Designing a minibinder against a YmaF family protein

The surface our binder is to cover is a stretch of strands and loops, where aromatic and aliphatic side chains lie among polar and charged ones. It belongs to a YmaF family protein from Bacillaceae, and our sequence may be just one domain of it.

Here is the target: MGFIIGAVKPHHAHLIVAKTSVSHNHFHIINSFTRSVNGNSFDRHFHLFRGVTSYDNKHFHRFYGKTGPAIPLPDGSHYHVFEGETYVNLDEPLKITLGEQEEMDALYPKHNHRFSGKTSDIVGEDPFVNGKSTMNKSSGFK

And here is the starting design, a helical minibinder of 75 residues: QREPREAIEIIEDMFERAEAIIAIMQSESNPKRVVKAFRRAAKQFLDILGKVAGSSSARQIVKQEIKYVKKIMKS

The two are predicted to dock like this:
Amino acid sequence: MGFIIGAVKPHHAHLIVAKTSVSHNHFHIINSFTRSVNGNSFDRHFHLFRGVTSYDNKHFHRFYGKTGPAIPLPDGSHYHVFEGETYVNLDEPLKITLGEQEEMDALYPKHNHRFSGKTSDIVGEDPFVNGKSTMNKSSGFK
Amino acid sequence: QREPREAIEIIEDMFERAEAIIAIMQSESNPKRVVKAFRRAAKQFLDILGKVAGSSSARQIVKQEIKYVKKIMKS
């Protein structure tokens, strides 16, 4: 009984979709995934996340963060709330074709953006209701 | 500056996420939404890589990595 610890653990992640705050008269779109963790709806786990924004206004930003704790959904899944700030745009790679161009691009005004939102429900293994409800789908049902 | 360090780090980060998502998809009950979301995320990475990769050997590496990511997305 106690030796089943170490069996394959459920793994899941969440989708992150957000529109950043407006800064310097523009915004970016975030489309990313959290890192996967082994947790359930009631253990208050969190996920780390990072990525890059959409390319808008001739630049992009890197971002990272962690979500808040798991928040249960009625169907046994869960989501998280997240918020954060992107890195400053001048810390990002620039086109490297010309050294003089890189110096001019480094003079581009520095800024960052805030972002917040709710993740999707779980992606991957759902230790609470995983597979059972979806495995009972009848053929021809859509 | 021949090889943009940030572009290489972004590519490596993208591949790490792709491998993690592929592993999760084996147990995913709704893989279509995950593929769609991954396509959007990958498109943002690919768009940025196309803009920051120069005429250096890093550009060739970036193109090869982009092809690999696209192949994973189709499987």

Every structure and binding effect we discuss is computed, and none is measured. At each step, a script mutates the binder, and we compare the variant with the baseline, the best design so far. At the outset, the model cannot place the binder on the target with confidence.

Step 1. We begin with R2F+D13S+R40F, in the opening loop, helix 1 and helix 2 respectively. None of the old residues has a known partner. Built from the baseline, this variant is predicted to be the weaker binder. Its placement is still uncertain, so contacts cannot tell us why. We keep the starting design.

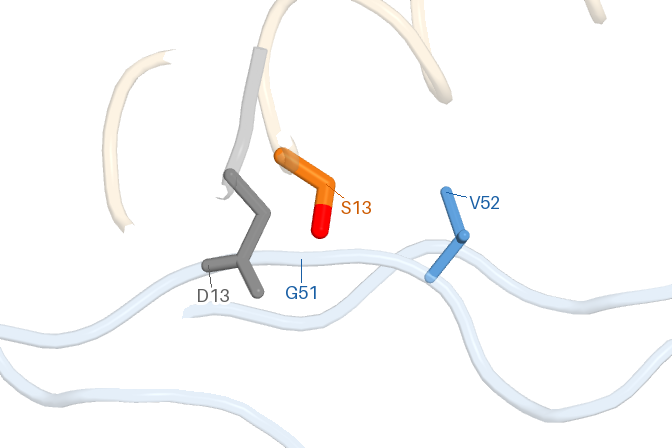
D13S near target G51 and V52, with the old binder laid onto the new pose; in close-ups, old side chains are gray, new ones orange and target residues blue. The close-ups each come from a single predicted structure, whose polar contacts are dashed; only those that persist from model to model count as bonds in the text.

Step 2. Next comes R17Q+A23E+A41I, two mutations in helix 1 and one in helix 2, again with no known contacts. Predicted affinity improves greatly over the baseline, and a defined pose appears. Q17 hydrogen-bonds to target S32 and the backbone of F33, and lies against the F33 side chain. E23 meets target H11 and hydrogen-bonds to S36, while I41 covers target N31, S32 and F33. Nonpolar cover flanked by hydrogen bonds plausibly anchors the binder, though we cannot divide the credit. All three mutations carry forward.

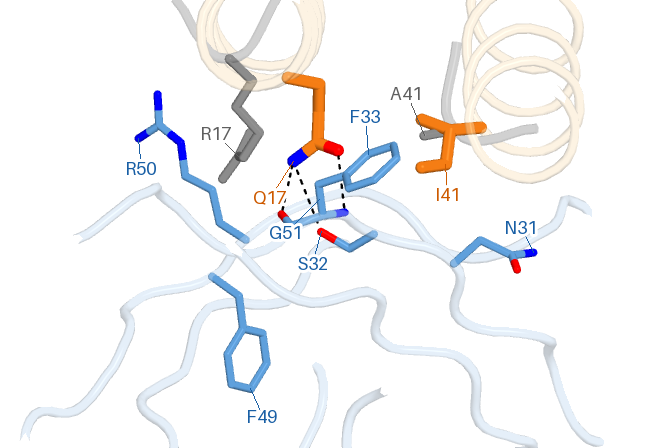
R17Q and A41I with target N31, S32, F33 and R50.

Step 3. Now take K51A+A53L+S75G. In helix 2, K51 rests on target Y55 and A53 grazes target K95 and I96, while the terminal S75 has no lasting partner. Compared with the baseline, the variant shows a predicted loss of affinity. A51 still reaches Y55, but L53 and G75 hold nothing. The pose shifts, and Q17 stops resting against target F33, which may contribute. We discard the set.

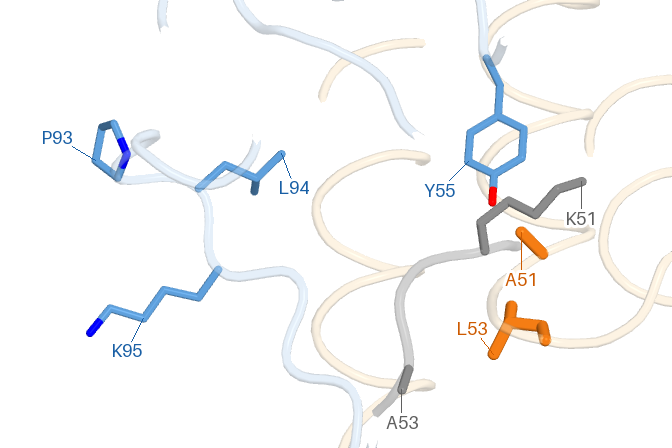
K51A and A53L with target Y55, P93, L94 and K95.

Step 4. In Q17Y+R40N+I41Y, Q17 and I41 both sit against target S32 and F33, and R40 only brushes target N31. Against the baseline, this variant loses heavily on predicted affinity. Y17 keeps a hydrogen bond to the F33 backbone and reaches target R50, but gives up S32. Y41 merely skims N31 and S32, N40 is free, and the pose moves. The tyrosines may be too bulky here. The baseline stands.

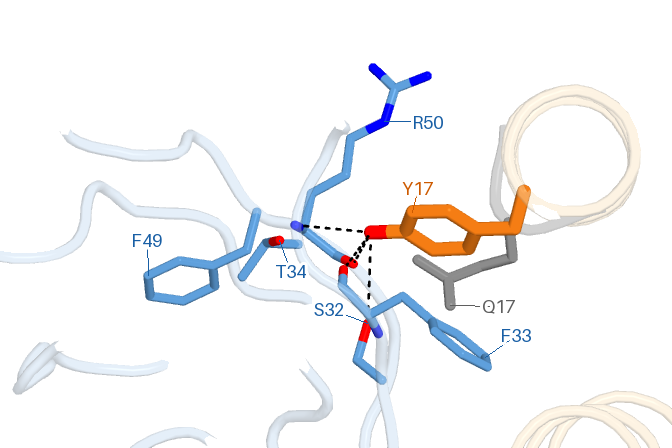
Q17Y with target S32, F33 and R50.

Step 5. Consider A7P+E16I+E28D. In helix 1, A7 has no partner and E16 forms salt bridges with target R35 and R50. In the following loop, E28 hydrogen-bonds to the backbone of target G124. The set is predicted to reduce affinity. The pose shifts, I16 loses both arginines, and the shorter D28 touches target V123 without the hydrogen bond. Either loss could matter, as could proline disturbing the helix. We keep none of them.

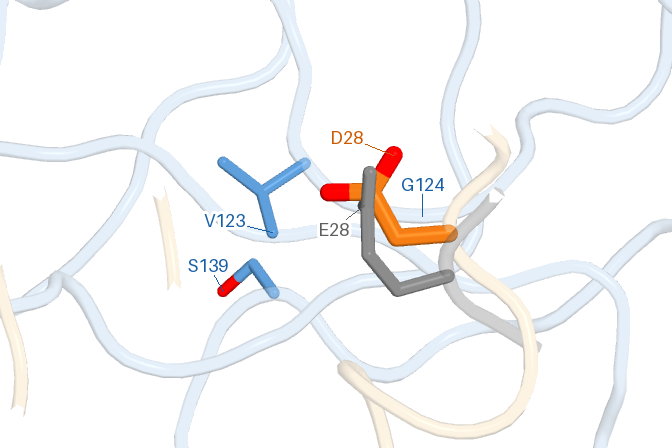
E28D with target V123 and G124.

Step 6. A20I changes a helix 1 alanine that just grazes target T34. If we introduce it, the model gives us much tighter binding. I20 lies against target R35. Arginine has a long hydrocarbon stem beneath its charge, and isoleucine probably buries surface there that alanine cannot reach. This mutation comes alone, so it earns the credit and joins the baseline.

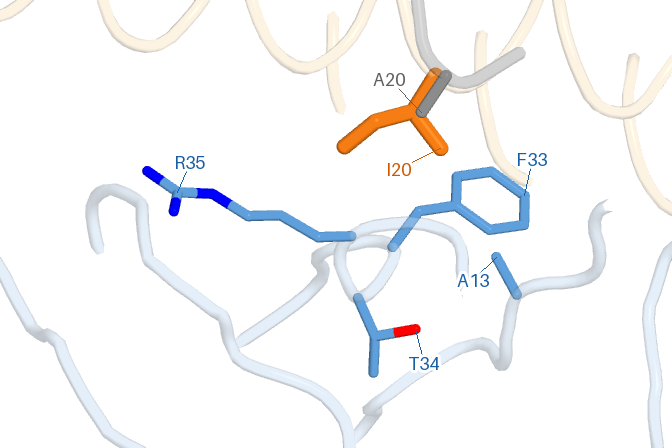
A20I with target F33, T34 and R35.

Step 7. We turn to I20M+Q44D+I48D. I20 leans on target R35. In helix 2, Q44 touches target S54 and hydrogen-bonds to its backbone, and I48 nestles among target V52, Y55 and F60. The variant is predicted to be by far the weaker binder. M20 reaches target F33 and R35, D44 hydrogen-bonds to N31, and D48 to the Y55 backbone. But the pose shifts and position 48 leaves V52 and F60. A charge in that nonpolar patch is a likely cost. We retain the baseline.

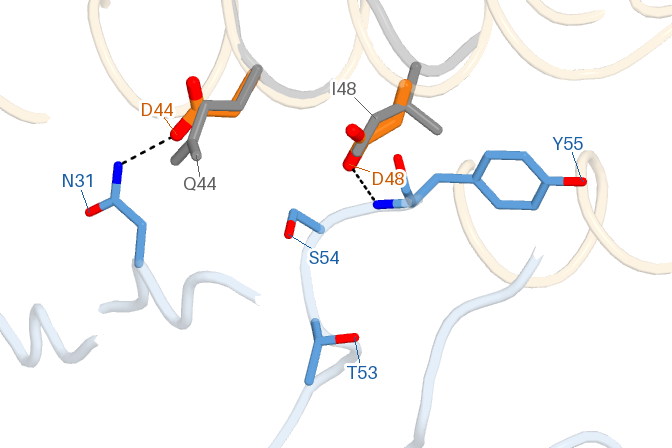
I48D and Q44D with target N31, S54 and Y55, the old binder laid onto the new pose.

Step 8. Here is E28S+I41Y+V52I. E28 touches target V123 and bonds to the G124 backbone, I41 covers target N31 through F33, and the binder's V52, in helix 2, meets target F60 and P93. Predicted affinity falls sharply from the baseline. In a shifted pose, S28 touches G124 without the bond, I52 moves to target Y55, and Y41 only brushes N31. As in step 4, tyrosine seems a poor fit at 41, though again it has company. Nothing carries forward.

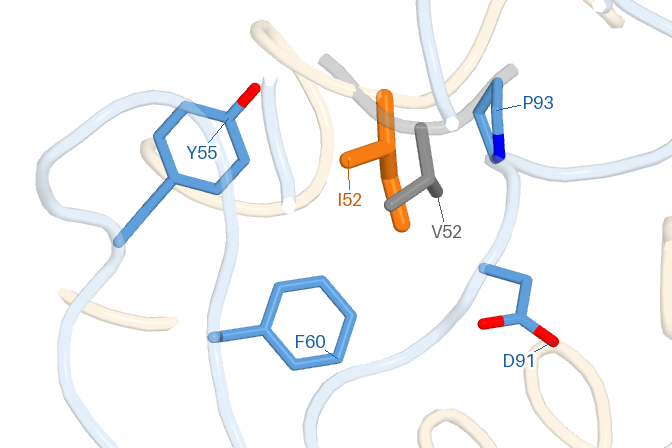
Binder V52I with target Y55, F60 and P93.

Step 9. E16Q+E28N+V52L alters the partner of target R35 and R50, the loop residue bonded to target G124, and the valine against target F60 and P93. Compared with the baseline, we see a large predicted loss of affinity. Q16 hydrogen-bonds to R50 but, being neutral, forms no salt bridge. N28 and L52 both lose touch with the target. The penalty may be shared among all three sites, and we drop the set.

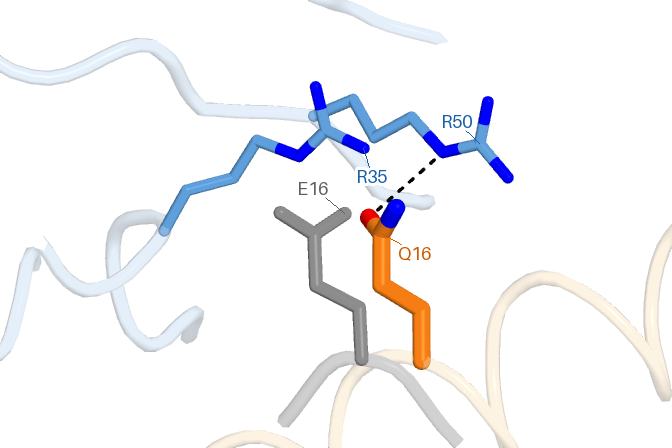
E16Q with target R35 and R50.

Step 10. Now we try E6Y+I10Q+F38I. In helix 1, E6 skims target L90 and I10 rests on target F60; in helix 2, F38 grazes target F33. This variant loses to the baseline by a wide margin in predicted affinity. Y6 hydrogen-bonds to target E92, Q10 moves to R62 and L94, and I38 meets F33. The pose shifts, parting F45 from target V52 and I48 from target Y55. The new contacts apparently cannot repay the lost nonpolar ones. The baseline stays.

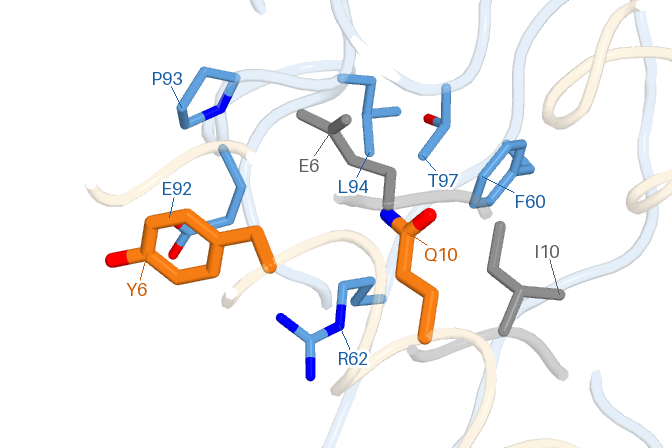
E6Y and I10Q with target F60, R62, E92 and L94, the old binder laid onto the new pose.

Step 11. I24L concerns a helix 1 residue tucked among target H12, A13, F33 and V123. It is predicted to roughly preserve affinity. Leucine touches the same residues, suggesting that this pocket accepts either shape of a medium-sized nonpolar side chain. With no clear gain, we keep isoleucine.

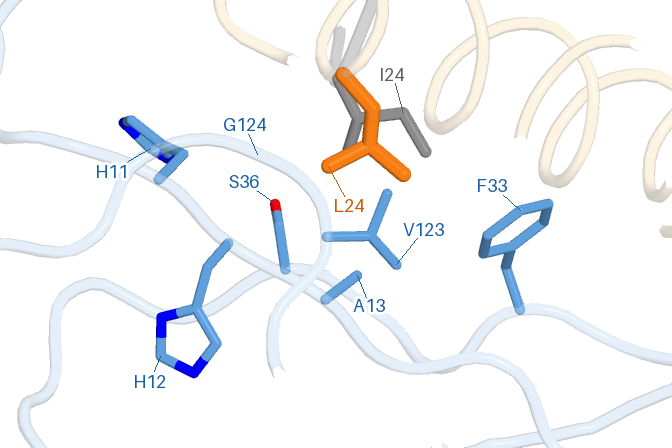
I24L with target H12, A13, F33 and V123.

Step 12. Next is E9I+E19D+S29R. E9, in helix 1, forms a salt bridge with target R62, while E19 and the loop residue S29 have no steady partners. If we introduce these, we see tighter predicted binding. I9 lies against R62, D19 stays free, and R29 brushes target S133. Nearby, E6 gains target F60, I10 gains target V52 and D13 gains target G51, although D13 loses its salt bridge to R62. Closer packing at this end of helix 1 may outweigh the lost charge pairs, but no mutation is isolated. All three enter the baseline.

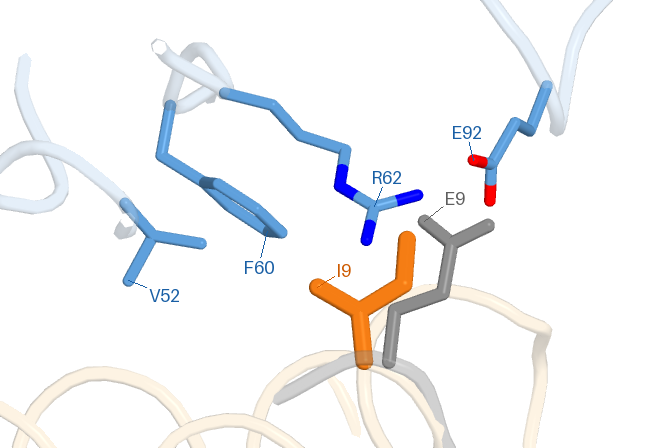
E9I with target V52, F60 and R62, the old binder laid onto the new pose.

Step 13. E28S on its own replaces the glutamate that hydrogen-bonds to the backbone of target G124. Predicted affinity diminishes versus the baseline. Serine only grazes G124 and is probably too short to make that bond. We keep E28.

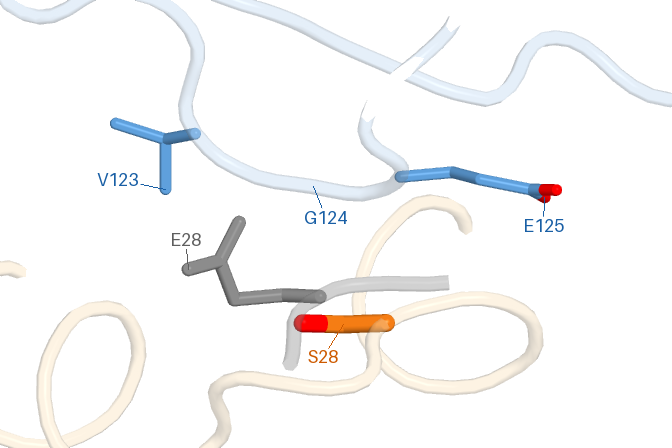
E28S with target V123, G124 and E125.

Step 14. K51R changes the lysine resting on target Y55. Compared with the baseline, it shows essentially no change in predicted affinity. Arginine rests on Y55 too, and either long, positive side chain can presumably lie along the ring. Lysine stays.

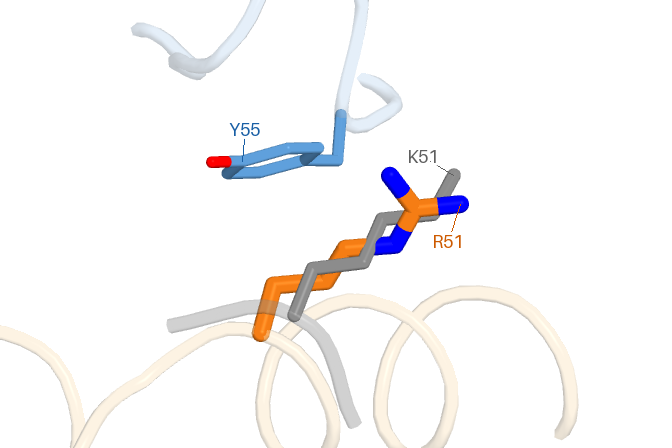
K51R with target Y55.

Step 15. Take S27M+E28S+Q44M. S27, at the end of helix 1, touches target E125, and E28 bonds to target G124. Q44 touches target S54 and now hydrogen-bonds to the backbone of target V52. Against the baseline, the variant loses on predicted affinity. M27 turns to target H11, while S28 and M44 keep contact with G124 and S54 but lose their hydrogen bonds. Given step 13, E28S could be explanation enough. We set these aside.

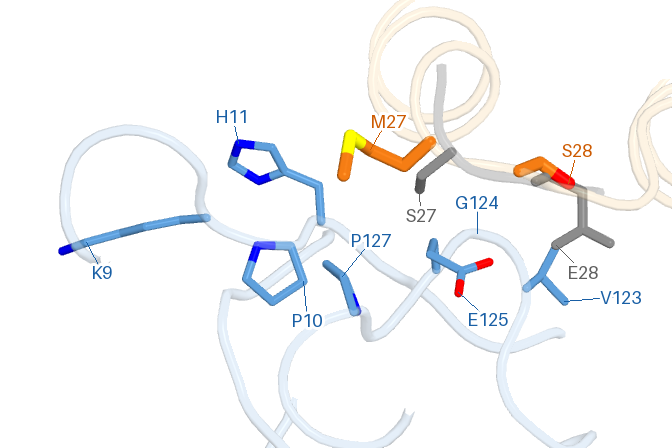
S27M and E28S with target H11, V123, G124 and E125.

Step 16. In I21A+A37E+K51R, I21 of helix 1 touches target F33, A37 of helix 2 touches target L15 and F33, and K51 rests on target Y55. The set is predicted to reduce affinity severely. The binder adopts a different pose, with none of these positions in steady contact. Since K51R alone is about neutral, suspicion falls on removing nonpolar bulk and adding charge beside F33. We stay with the baseline.

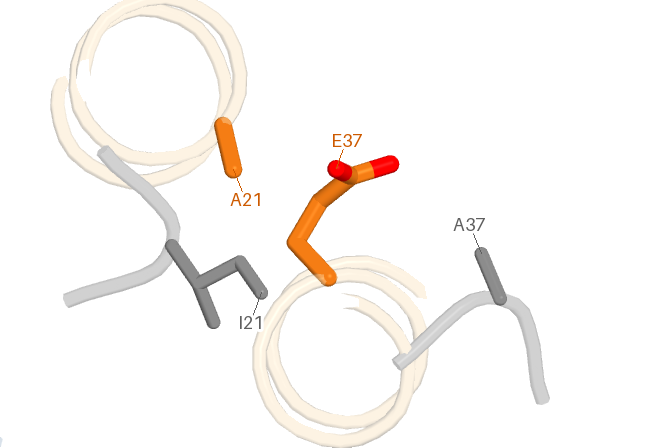
A37E and I21A, with the old binder laid onto the new pose and no target residue close enough to draw.

Step 17. E28H puts a ring in place of the glutamate bonded to target G124. If we introduce it, we see looser predicted binding. Histidine touches G124 without the hydrogen bond, and elsewhere E16 loses its salt bridge to target R50. Aspartate, asparagine and serine also miss the G124 bond, so it seems to need both glutamate's reach and its carboxylate. E28 remains.

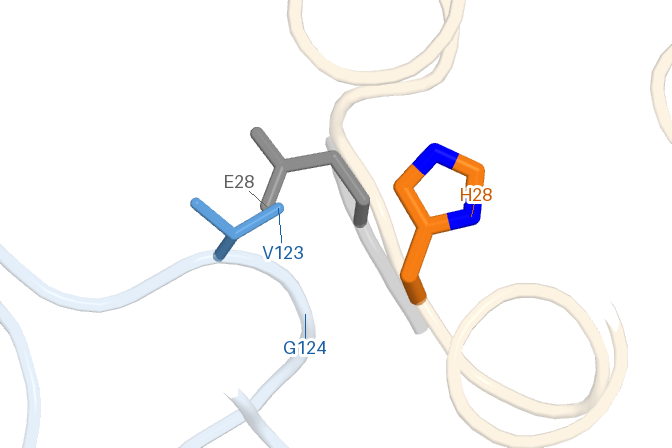
E28H with target V123 and G124.

Step 18. We come to F45Y+K51R+S75Q. In helix 2, F45 sits against target V52 and K51 against target Y55, while S75 is free. The variant is predicted to be neither clearly stronger nor weaker than the baseline. Y45 and R51 keep the same partners, and Q75 has none, which probably explains the tie. The baseline holds.

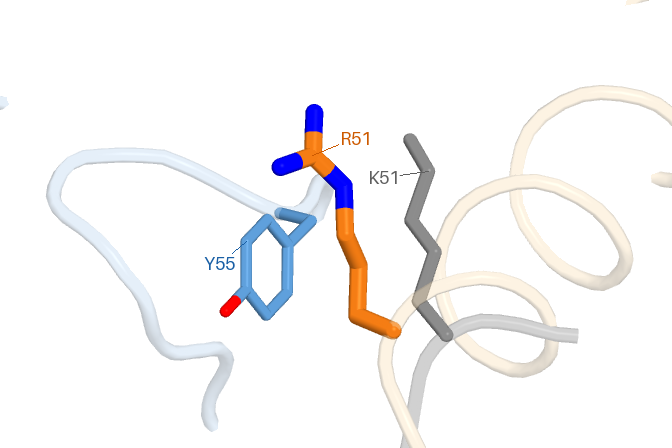
K51R with target Y55.

Step 19. In M14F+Q44M+K67R, Q44 touches target S54 and bonds to the backbone of target V52, whereas M14 in helix 1 and K67 in helix 3 have no lasting partners. Predicted affinity is about the same as the baseline's. F14 and R67 stay off the target, and M44 keeps S54 without the hydrogen bond, suggesting that this bond is dispensable. We do not adopt the set.

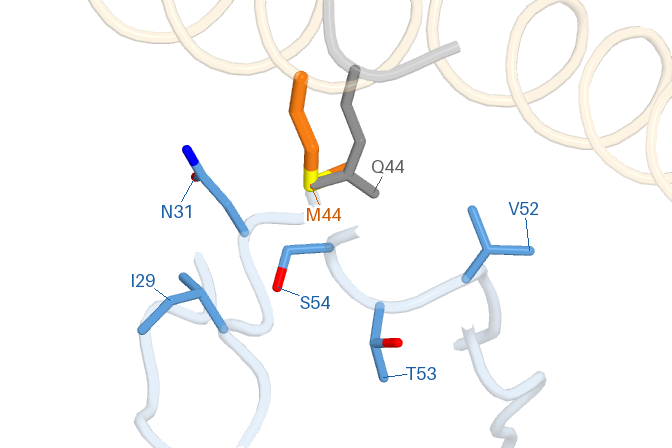
Q44M with target V52, T53 and S54.

The best design overall is the one from step 12, carrying E9I+R17Q+E19D+A20I+A23E+S29R+A41I. It is predicted to bind far better than the start, and its interface is modelled with confidence.

Its sequence is: QREPREAIIIIEDMFEQADIIIEIMQSERNPKRVVKAFRRIAKQFLDILGKVAGSSSARQIVKQEIKYVKKIMKS

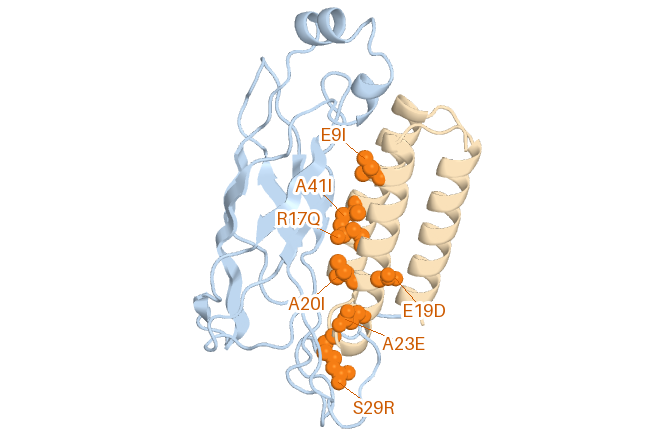
The whole final complex, with the target pale blue, the binder pale orange and side chains that differ from the start as orange spheres.

So what does this target want? The predictions favor nonpolar cover around target F33, supplied by binder I21, I24, A37 and I41, with leucine also acceptable at 24. They favor isoleucine at 20 against target R35, the one gain we can assign to a single mutation. A second patch, target V52, Y55 and F60, takes binder I10, F45 and I48, with I9 beside target R62. Tyrosine appears tolerated at 45, as do methionine at 44 and arginine at 51.

Around these patches, the predictions favor polar side chains with enough reach. The best supported is E28, bonded to the backbone of target G124. Binder E16 pairs with target R35 and R50, Q17 bonds to target S32 and F33, and E23 to target H11 and S36. Binder R33, never mutated here, pairs with target D121.

Above all, the predictions argue against trading E28 for serine or histidine. More tentatively, since these mutations come in groups, they disfavor tyrosine at 17 or 41, acids at 37 or 48, glutamine at 10, alanine at 21, larger side chains at 52, and removing the charge at 16.